The target is a helix-turn-helix protein from Eubacteriales.

Target sequence: MSENTNRVLLRMQELLAERDWSIYKLAKESDIPYSSVNNIFIRNTCPTIVSLEKICKGFDVTLSEFFSYDTPIKQRTDLSTKERKIIHKYRELPRNDKKILEAYLDGLLKK

Starting nanobody, numbered sequentially along its chain: QVQLQESGGGLVQAGGSLRLSCAASGSTSRIQTSGWYRQAPGKEREFVAGILSSGSTSYADSVKGRFTISRDNDTVYLQMNSLKPEDTAVYYCAASPYLINLRSGLYLYWGQGTQVTVSS

Here is the predicted structure of the unmutated complex.
């Protein structure tokens, strides 16, 4: 696929298909008007950062999971600013505190 | 988890006709948008024709009046009439389970392509 700059829209389709969801279901789970989500698809627009955060919440994924386009990490060299800040903070933690953070995250991810 | 397979390509003389088919398999009941793209050597892939599940269609200006896209259940067709040497390209079938902009190129599923060669 050449000249495709809206990889966010492709990722949204991947996540929808994985869950067998409609666009209506995504709008409901994301607390975004249906017309707004539908316009992303019909008009080939990139969602705002605020909308993307709501969409990730609706899919129940982190930003990291959203941007993991099923390619190896080394092929995806850029992380979001928020993701870089989180990683930086993690790297500065003492080993025992890293373990505590990891356990906390595992707890949040277990639903 | 839809696989697309194109067929019907080949060599044809200018002024001739070909009918391309795109068979879909897998979870095909959800296909809402289908399209045909083509790529000539040294050029970018370009939109040819698209069709929504509603039946609404769109065509590139270069093929209007000569090409017709249609759909029958899980198979999408491209009838190509009055072929010209400039129509020579690899033709790709594309599909999405969602309604998307027909011209966006942002289709979730793509076929491997079928060669169409139009000789003068």
């Amino acid at each position: 696929m050449s000249e495709n700059t809206n990889r966010v829209l492709l990722r949204m389709q991947e996540l929808l298909a994985e869950r067998d969801w409609s666009i209506y279901k995504l709008a409901k789970e994301s607390d975004i008007p249906y017309s707004s989500v539908n316009n992303i698809f019909i008009r080939n627009t990139c969602p705002t950062i605020v909308s993307l955060e709501k969409i990730c919440k609706g899919f129940d994924v982190t930003l990291s999971e959203f941007f993991s386009y099923d390619t190896p990490i080394k092929q995806r060299t850029d992380l979001s600013t928020k993701e870089r800040k989180i990683i930086h903070k993690y790297r500065e933690l003492p080993r025992n505190d890293k373990k505590i953070l990891e356990a906390y995250l595992d707890g949040l991810l277990k639903k | 988890q839809v696989q697309l397979q194109e067929s019907g390509g080949g060599l044809v003389q200018a002024g001739g006709s070909l009918r391309l088919s795109c068979a879909a398999s897998g979870s095909t009941s959800r296909i809402q948008t289908s399209g045909w793209y083509r790529q000539a050597p040294g050029k970018e892939r370009e939109f040819v024709a698209g069709i929504l599940s509603s039946g609404s269609t769109s065509y590139a200006d270069s093929v209007k009046g000569r090409f017709t896209i249609s759909r029958d259940n899980d198979t999408v067709y491209l009838q190509m009439n009055s072929l010209k040497p400039e129509d020579t390209a690899v033709y790709y079938c594309a599909a999405s389970p969602y309604l998307i902009n027909l011209r966006s190129g942002l289709y979730l599923y793509w076929g491997q392509g079928t060669q169409v060669t139009v000789s003068s």

Every gain, loss or lack of change we discuss is a computational estimate, and the structures too are computed rather than measured.

## Design 1

We begin in the binder's CDR3 loop, with tryptophan in place of Tyr98, leucine in place of Ile100 and aspartate in place of Gly105. Tyr98 rests against the target's Gln13, Leu16, Ile23 and Phe41 and hydrogen-bonds to its backbone at Leu16, Ala17 and Trp21. The other two only graze the target.

Predicted affinity is much lower, and no reliable binding arrangement emerges. Tryptophan may be too bulky for the tyrosine's site, though any of the replacements could contribute.

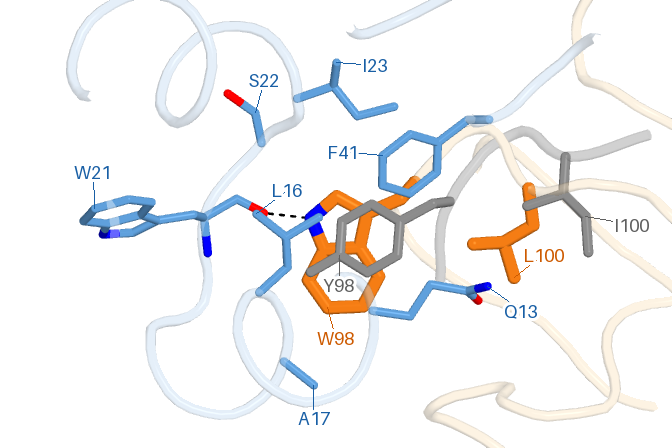
Tryptophan in place of Tyr98 and leucine in place of Ile100, with old side chains gray, new ones orange, and target residues including Gln13, Leu16 and Phe41 blue. These views use one predicted model apiece and draw its polar contacts as dashes; the description keeps to bonds found in a majority of the models.

## Design 2

Back on the starting design, we have phenylalanine in place of Leu99 and lysine in place of Tyr107. Leu99 brushes the target's Phe41 and Ile42, and Tyr107 its Leu10.

Predicted binding is greatly reduced, and the binder's placement becomes uncertain. Such light contacts don't explain so large a loss.

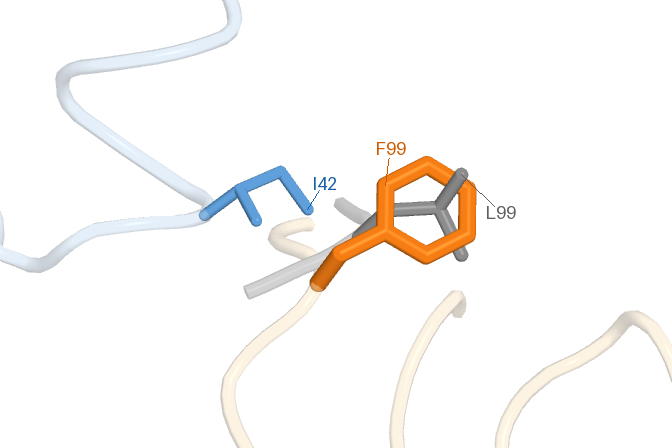
Phenylalanine in place of Leu99, overlaid on the earlier pose beside target Ile42.

## Design 3

Now take serine in place of Tyr98, whose ring meets the target's Leu16, Ile23 and Phe41, and histidine in place of Tyr109, which just reaches target Ala17.

The pair is predicted to impair binding severely, leaving no dependable complex. Serine is probably too short to reproduce the tyrosine's packing and hydrogen bonds.

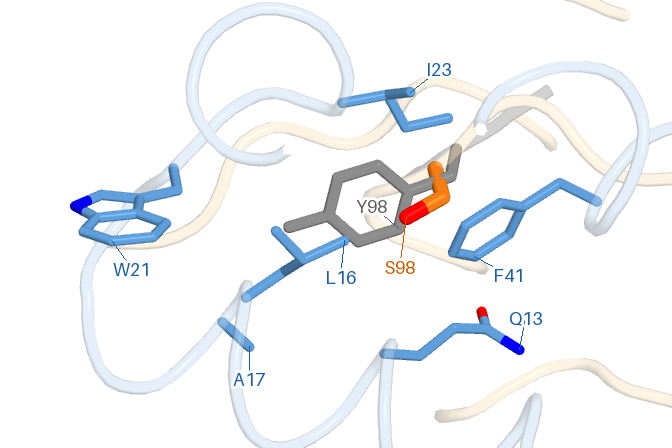
Serine in place of Tyr98, with target Gln13, Leu16, Ile23 and Phe41.

## Design 4

Here we have leucine in place of both Pro97 and Asn101, and serine in place of Leu108. Pro97 has no lasting contact, Asn101 hydrogen-bonds to the target backbone at Phe41 and Ile42, and Leu108 lies against target Gln13 and Glu14.

Predicted affinity is far lower, with no trustworthy structure. A looser loop, a lost hydrogen bond and reduced packing are all plausible causes.

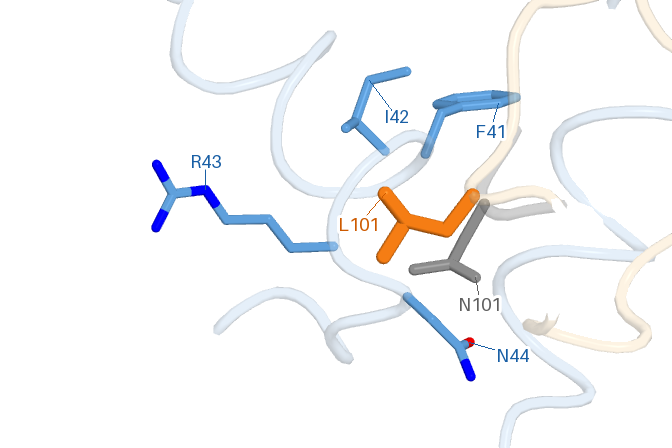
Leucine in place of Asn101, overlaid on the earlier pose near target Phe41 through Asn44.

## Design 5

Consider threonine in place of Ser96, aspartate in place of Ser104 and asparagine in place of Leu106. Ser96 hydrogen-bonds to target Gln13, and Ser104 leans on target Asn44. Leu106 contacts the target's Asn4, Asn6 and Leu9 while its backbone bonds to Gln13.

Predicted binding is improved, and this becomes the running best. Asn106 adds a hydrogen bond to target Asn44 and keeps the Leu9 and Gln13 contacts, while Thr96 and Asp104 retain their partners. The binder gives up Asn101's hydrogen bonds and Tyr98's bond to target Leu16. A polar side chain at 106 may suit this asparagine-rich surface, but the credit belongs to the whole set.

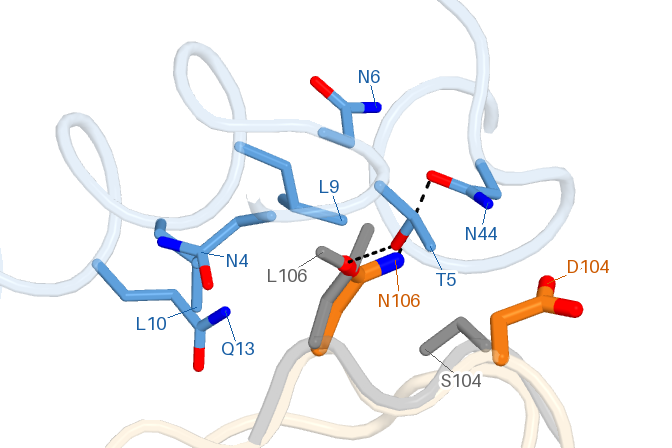
Asparagine in place of Leu106 and aspartate in place of Ser104, with target Asn6, Leu9, Gln13 and Asn44.

## Design 6

On that new background comes aspartate in place of Asn101, now only skimming target Phe41 and Ile42, and valine in place of Leu108, which sits against target Gln13 and Glu14.

Predicted affinity is much lower, and the docking is uncertain. A charge beside hydrophobic residues may be costly, and valine may lack leucine's reach.

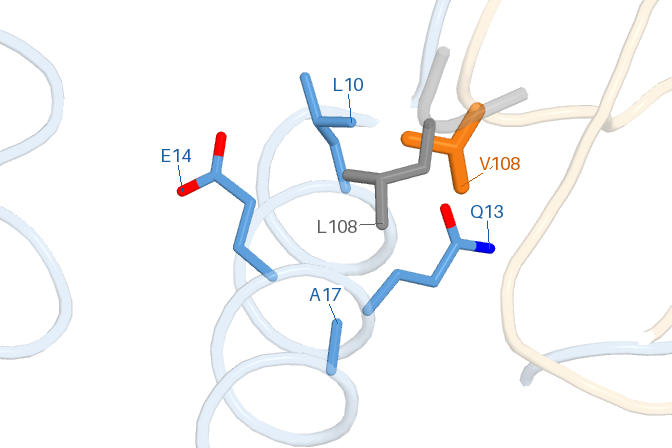
Valine in place of Leu108, with target Leu10, Gln13, Glu14 and Ala17.

## Design 7

Next is isoleucine in place of Thr96, a hydrogen-bond partner of target Gln13, and serine in place of Asn101, at the edge of target Phe41 and Ile42.

These are predicted to impair binding greatly, with no convincing complex. Isoleucine has no hydroxyl, so losing the Gln13 bond is a likely contributor.

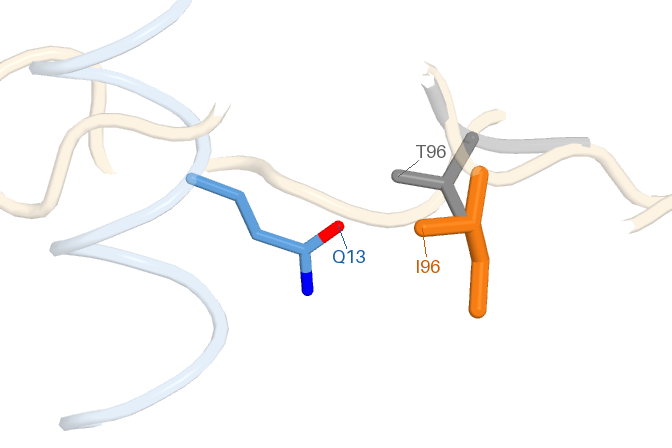
Isoleucine in place of Thr96, overlaid on the earlier pose beside target Gln13.

## Design 8

This design has lysine in place of Arg30 in CDR1, and phenylalanine in place of both Tyr98 and Leu108. Arg30 forms a salt bridge with target Asp20. Tyr98 covers its hydrophobic patch and bonds to the target backbone at Ala17 and Trp21, while Leu108 meets target Gln13 and Glu14.

Predicted binding is reduced. The salt bridge and packing survive, but Phe98 lacks those hydrogen bonds. That suggests the tyrosine hydroxyl matters, although it isn't tested alone.

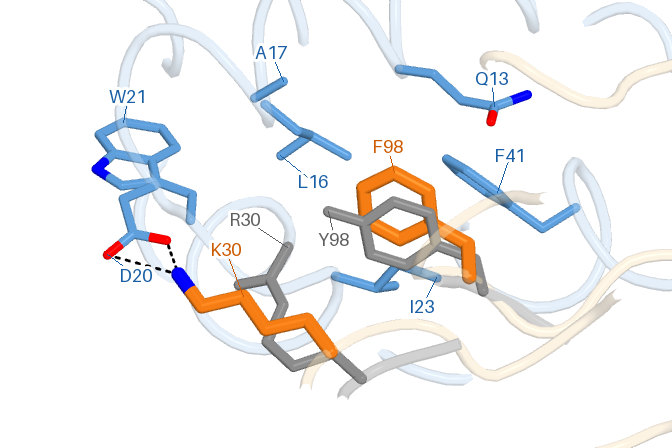
Phenylalanine in place of Tyr98 and lysine in place of Arg30, with target Ala17, Asp20, Trp21 and Phe41.

## Design 9

What about leucine in place of both Ile100 and Asn106? Ile100 grazes target Phe41 and Ile42, while Asn106 touches target Leu9 and bonds to target Gln13 and Asn44.

Predicted affinity is far lower. Leu100 settles against target Gln13 and Phe41. Leu106 keeps its backbone bond to Gln13 but trades target Leu9 for Thr5 and Asn6 and loses the Asn44 bond. That lost bond may outweigh the added packing.

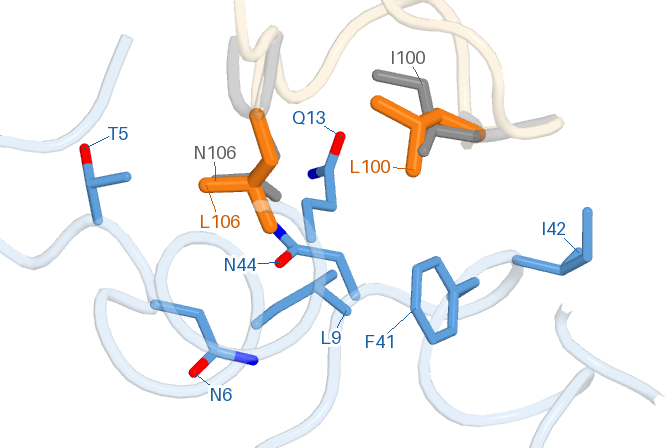
Leucine in place of Asn106 and Ile100, with target Thr5, Asn6, Gln13, Phe41 and Asn44.

## Design 10

Now we have arginine in place of Ile100, methionine in place of Asn101 and tyrosine in place of Leu108. The first two positions lightly touch target Phe41 and Ile42, and the third rests on target Gln13 and Glu14.

Predicted binding is sharply reduced, without a reliable pose. These larger side chains may crowd the interface.

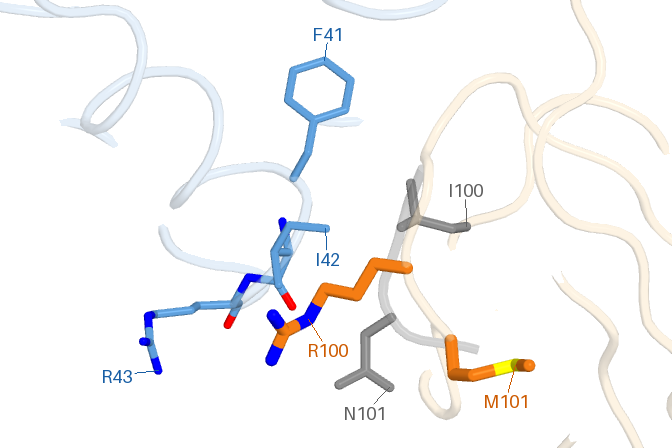
Arginine in place of Ile100 and methionine in place of Asn101, overlaid on the earlier pose near target Phe41, Ile42 and Arg43.

## Design 11

Take valine in place of Thr96, phenylalanine in place of Tyr98 and tyrosine in place of Leu99. Thr96 bonds to target Gln13 and Tyr98 to the target backbone, while Leu99 brushes target Phe41 and Ile42.

The combination is predicted to impair binding severely, and the complex is unresolved. Removing both hydroxyls probably hurts. A ring at 99, also present in design 2, may fit poorly too.

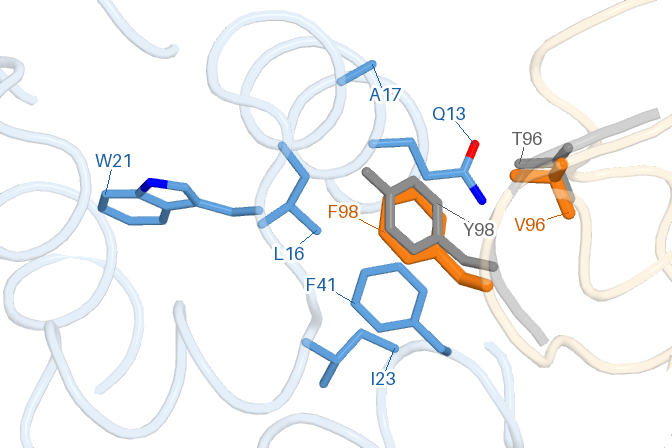
Phenylalanine in place of Tyr98 and valine in place of Thr96, with target Gln13, Ala17, Trp21 and Phe41.

## Design 12

Here is aspartate in place of both Arg30 and Ile100, with lysine in place of Leu108. Arg30 pairs with target Asp20, Ile100 skims target Phe41 and Ile42, and Leu108 contacts target Gln13 and Glu14.

Predicted affinity is much lower, with no clear placement. Asp30 would likely repel target Asp20, and Asp100 would bring charge to a hydrophobic surface.

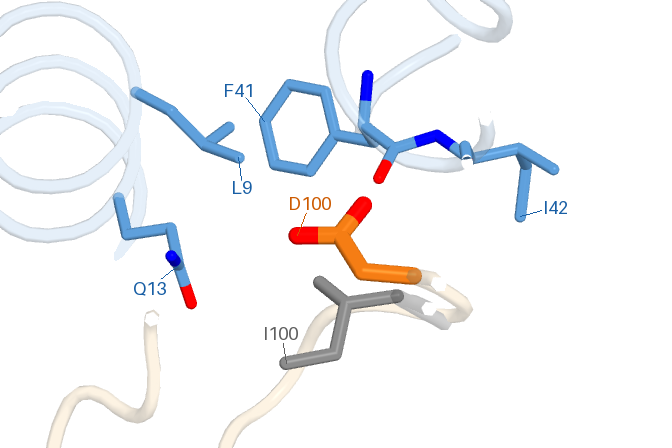
Aspartate in place of Ile100, overlaid on the earlier pose with target Leu9, Gln13, Phe41 and Ile42.

## Design 13

Next comes valine in place of Leu99, which grazes target Phe41 and Ile42, and proline in place of Leu102, which has no consistent target contact.

Predicted affinity is higher, so both replacements join the running best. Contacts at these positions stay as they were, but the binder's framework Arg45 gains a salt bridge with target Glu3. Proline and a branched valine may restrain the loop in a useful shape, though the local contacts offer no explanation.

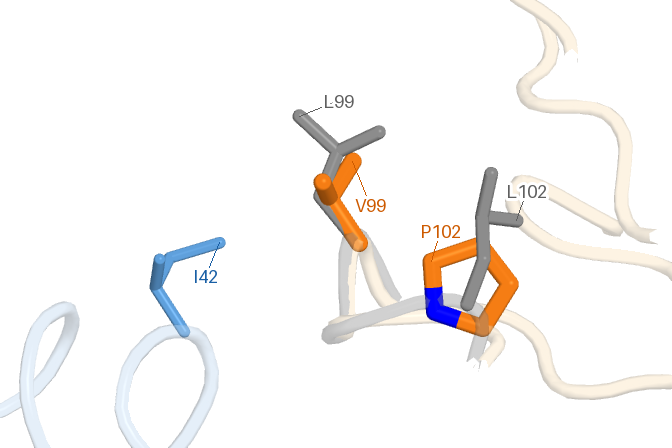
Valine in place of Leu99 and proline in place of Leu102, with target Ile42.

## Design 14

Consider aspartate in place of Tyr98, glutamate in place of Asp104 and leucine in place of Asn106. Tyr98 occupies its usual patch. Asp104 touches target Asn44 and now shares a backbone hydrogen bond with target Asn4, while Asn106 bonds to target Asn6, Gln13 and Asn44.

Predicted binding is greatly reduced, and no dependable structure results. Likely causes are a charge in the tyrosine's hydrophobic site and the loss of Asn106's amide.

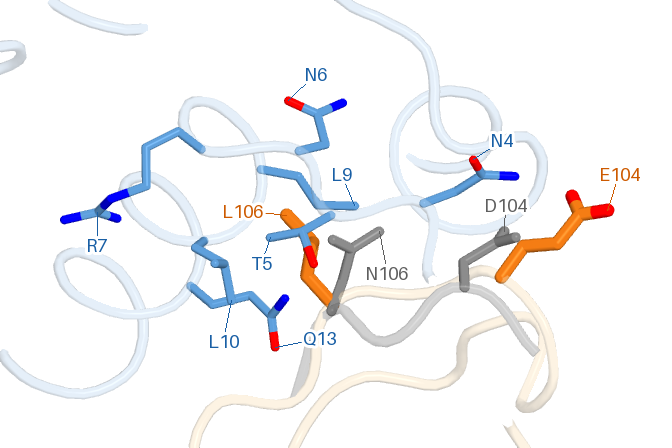
Leucine in place of Asn106 and glutamate in place of Asp104, overlaid on the earlier pose with target Asn4, Asn6, Leu9 and Gln13.

## Design 15

This time we have proline in place of Thr96, isoleucine in place of Gly105 and phenylalanine in place of Leu108. Thr96 and Leu108 both engage target Gln13, and Gly105 just reaches target Glu3 and Thr5.

Predicted affinity is far lower, and the binding mode is uncertain. Proline removes a hydroxyl, and either it or the loss of glycine could distort the loop.

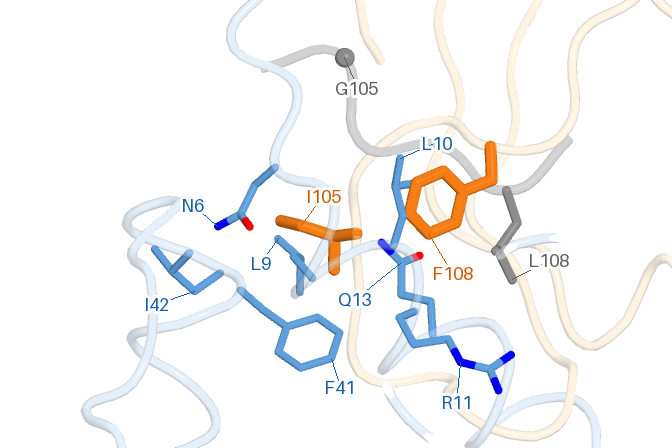
Phenylalanine in place of Leu108 and isoleucine in place of Gly105, overlaid on the earlier pose with target Leu9, Leu10, Gln13 and Phe41.

## Design 16

Now take histidine in place of Ser29 in CDR1 and threonine in place of Ser58 in CDR2. Neither serine holds a contact with the target.

Predicted binding is essentially unchanged, and the running best stays as it is. The new residues make no lasting contact either, which probably explains the result.

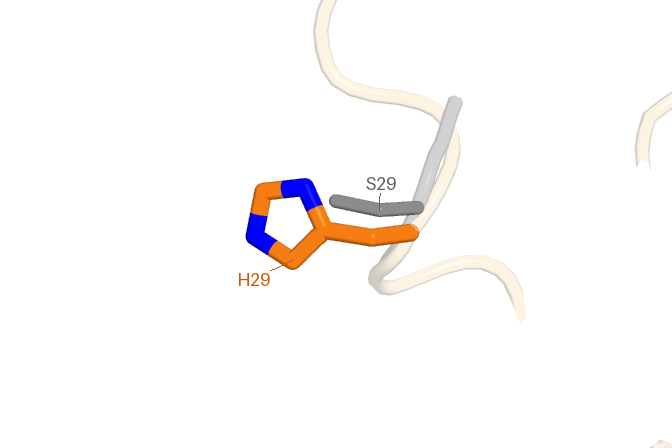
Histidine in place of Ser29, with no target residue close enough to draw.

## Design 17

Here we have alanine in place of Asp104, serine in place of Gly105 and leucine in place of Tyr107. Asp104 engages target Asn4 and Asn44, Gly105 skims target Glu3 and Thr5, and Tyr107 brushes target Leu10.

These are predicted to impair binding greatly. Ala104 still touches Asn44 but loses the backbone bond to Asn4, Ser105 has no stable contact, and the binder's Arg45 salt bridge disappears. Leu107 still brushes Leu10. A shifted backbone around 104 and 105 could account for the losses.

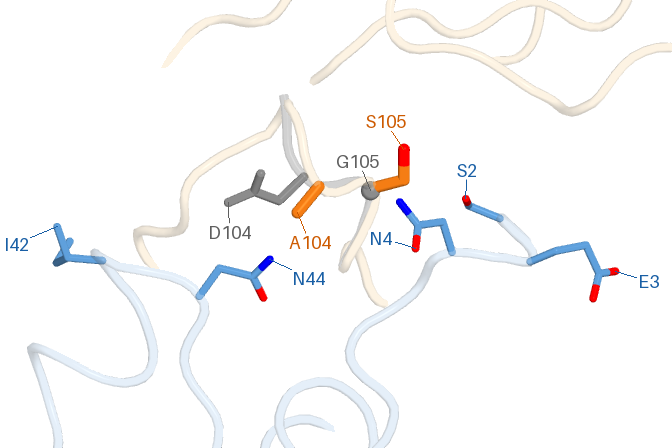
Alanine in place of Asp104 and serine in place of Gly105, with target Glu3, Asn4 and Asn44.

## Design 18

Next is histidine in place of Ser29, phenylalanine in place of Pro97 and methionine in place of Tyr107. Ser29 and Pro97 have no regular target partner, and Tyr107 lightly touches target Leu10.

The set is predicted to improve binding and becomes the running best. Phe97 rests against target Ala17, while His29 and Met107 add no contacts. The binder's Arg30 gains a hydrogen bond to Ala17's backbone and packing against target Asp20. Meanwhile, binder Arg45 loses its salt bridge, and binder Glu44 approaches the similarly charged target Glu3. The gains around Ala17 plausibly outweigh those costs.

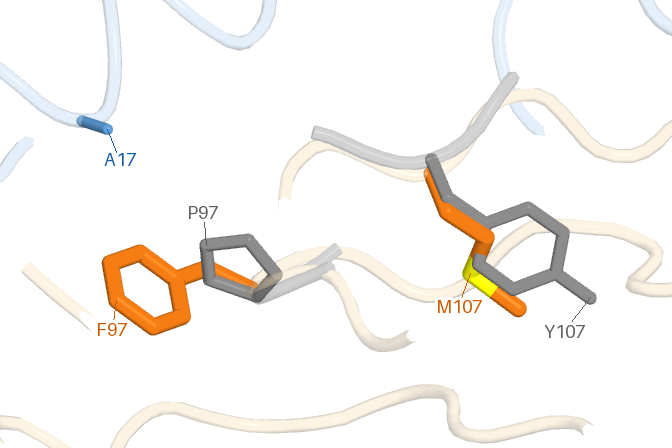
Phenylalanine in place of Pro97 and methionine in place of Tyr107, with target Ala17.

## Design 19

Consider proline in place of Tyr98, threonine in place of Val99 and serine in place of Asn106. Tyr98 holds its patch and backbone partners, Val99 grazes target Phe41 and Ile42, and Asn106 contacts target Asn6, Leu9, Gln13 and Asn44.

Predicted affinity is much lower. Pro98 loses target Leu16 and the bonds to Ala17 and Trp21, and Thr99 makes only light contact. Ser106 bonds to target Asn6 and Gln13 but loses Leu9 and Asn44, and binder Arg30 loses its Ala17 bond. The shorter side chains at 98 and 106 probably cannot span their sites.

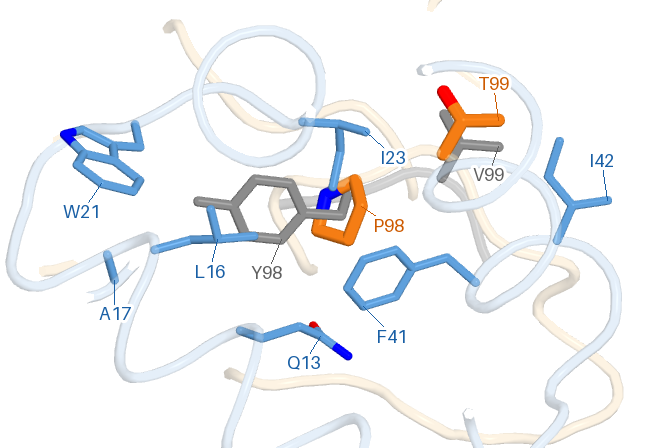
Proline in place of Tyr98 and threonine in place of Val99, with target Gln13, Leu16, Ile23, Phe41 and Ile42.

## What the predictions favor

The overall best is design 18, which also carries the replacements from designs 5 and 13: QVQLQESGGGLVQAGGSLRLSCAASGSTHRIQTSGWYRQAPGKEREFVAGILSSGSTSYADSVKGRFTISRDNDTVYLQMNSLKPEDTAVYYCAATFYVINPRDGNMLYWGQGTQVTVSS

It differs from the start by His29, Thr96, Phe97, Val99, Pro102, Asp104, Asn106 and Met107. Its predicted affinity is far higher, and its interface is confidently modelled.

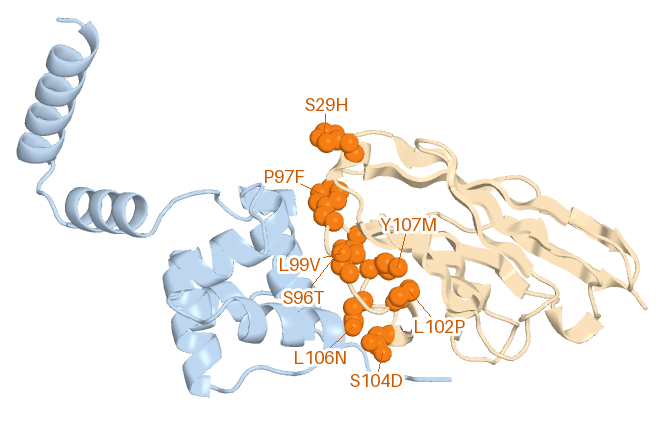
The whole final complex, with the target pale blue, the binder pale orange and side chains that differ from the start as orange spheres.

So what does this target want? The predictions favor a tyrosine at binder position 98, with a ring for the target's Gln13, Leu16, Ile23 and Phe41 and a hydroxyl for its backbone. Around target Gln13, they favor a small hydroxyl-bearing residue at 96, leucine at 108 and asparagine at 106, which also links target Asn6 and Asn44. Binder Arg30 supplies a positive charge for target Asp20. Phe97, Ile100 and Asp104 add packing against the target's Ala17, Phe41 and Asn44, respectively.

The predictions disfavor removing the hydroxyls at 96 and 98, placing charge at 100 or a ring at 99, and returning 106 to leucine. They also favor keeping the binder's Asn101 and Gly105, whose light contacts may hide a role in loop shape. Since every replacement comes with others, each single-position preference remains an inference.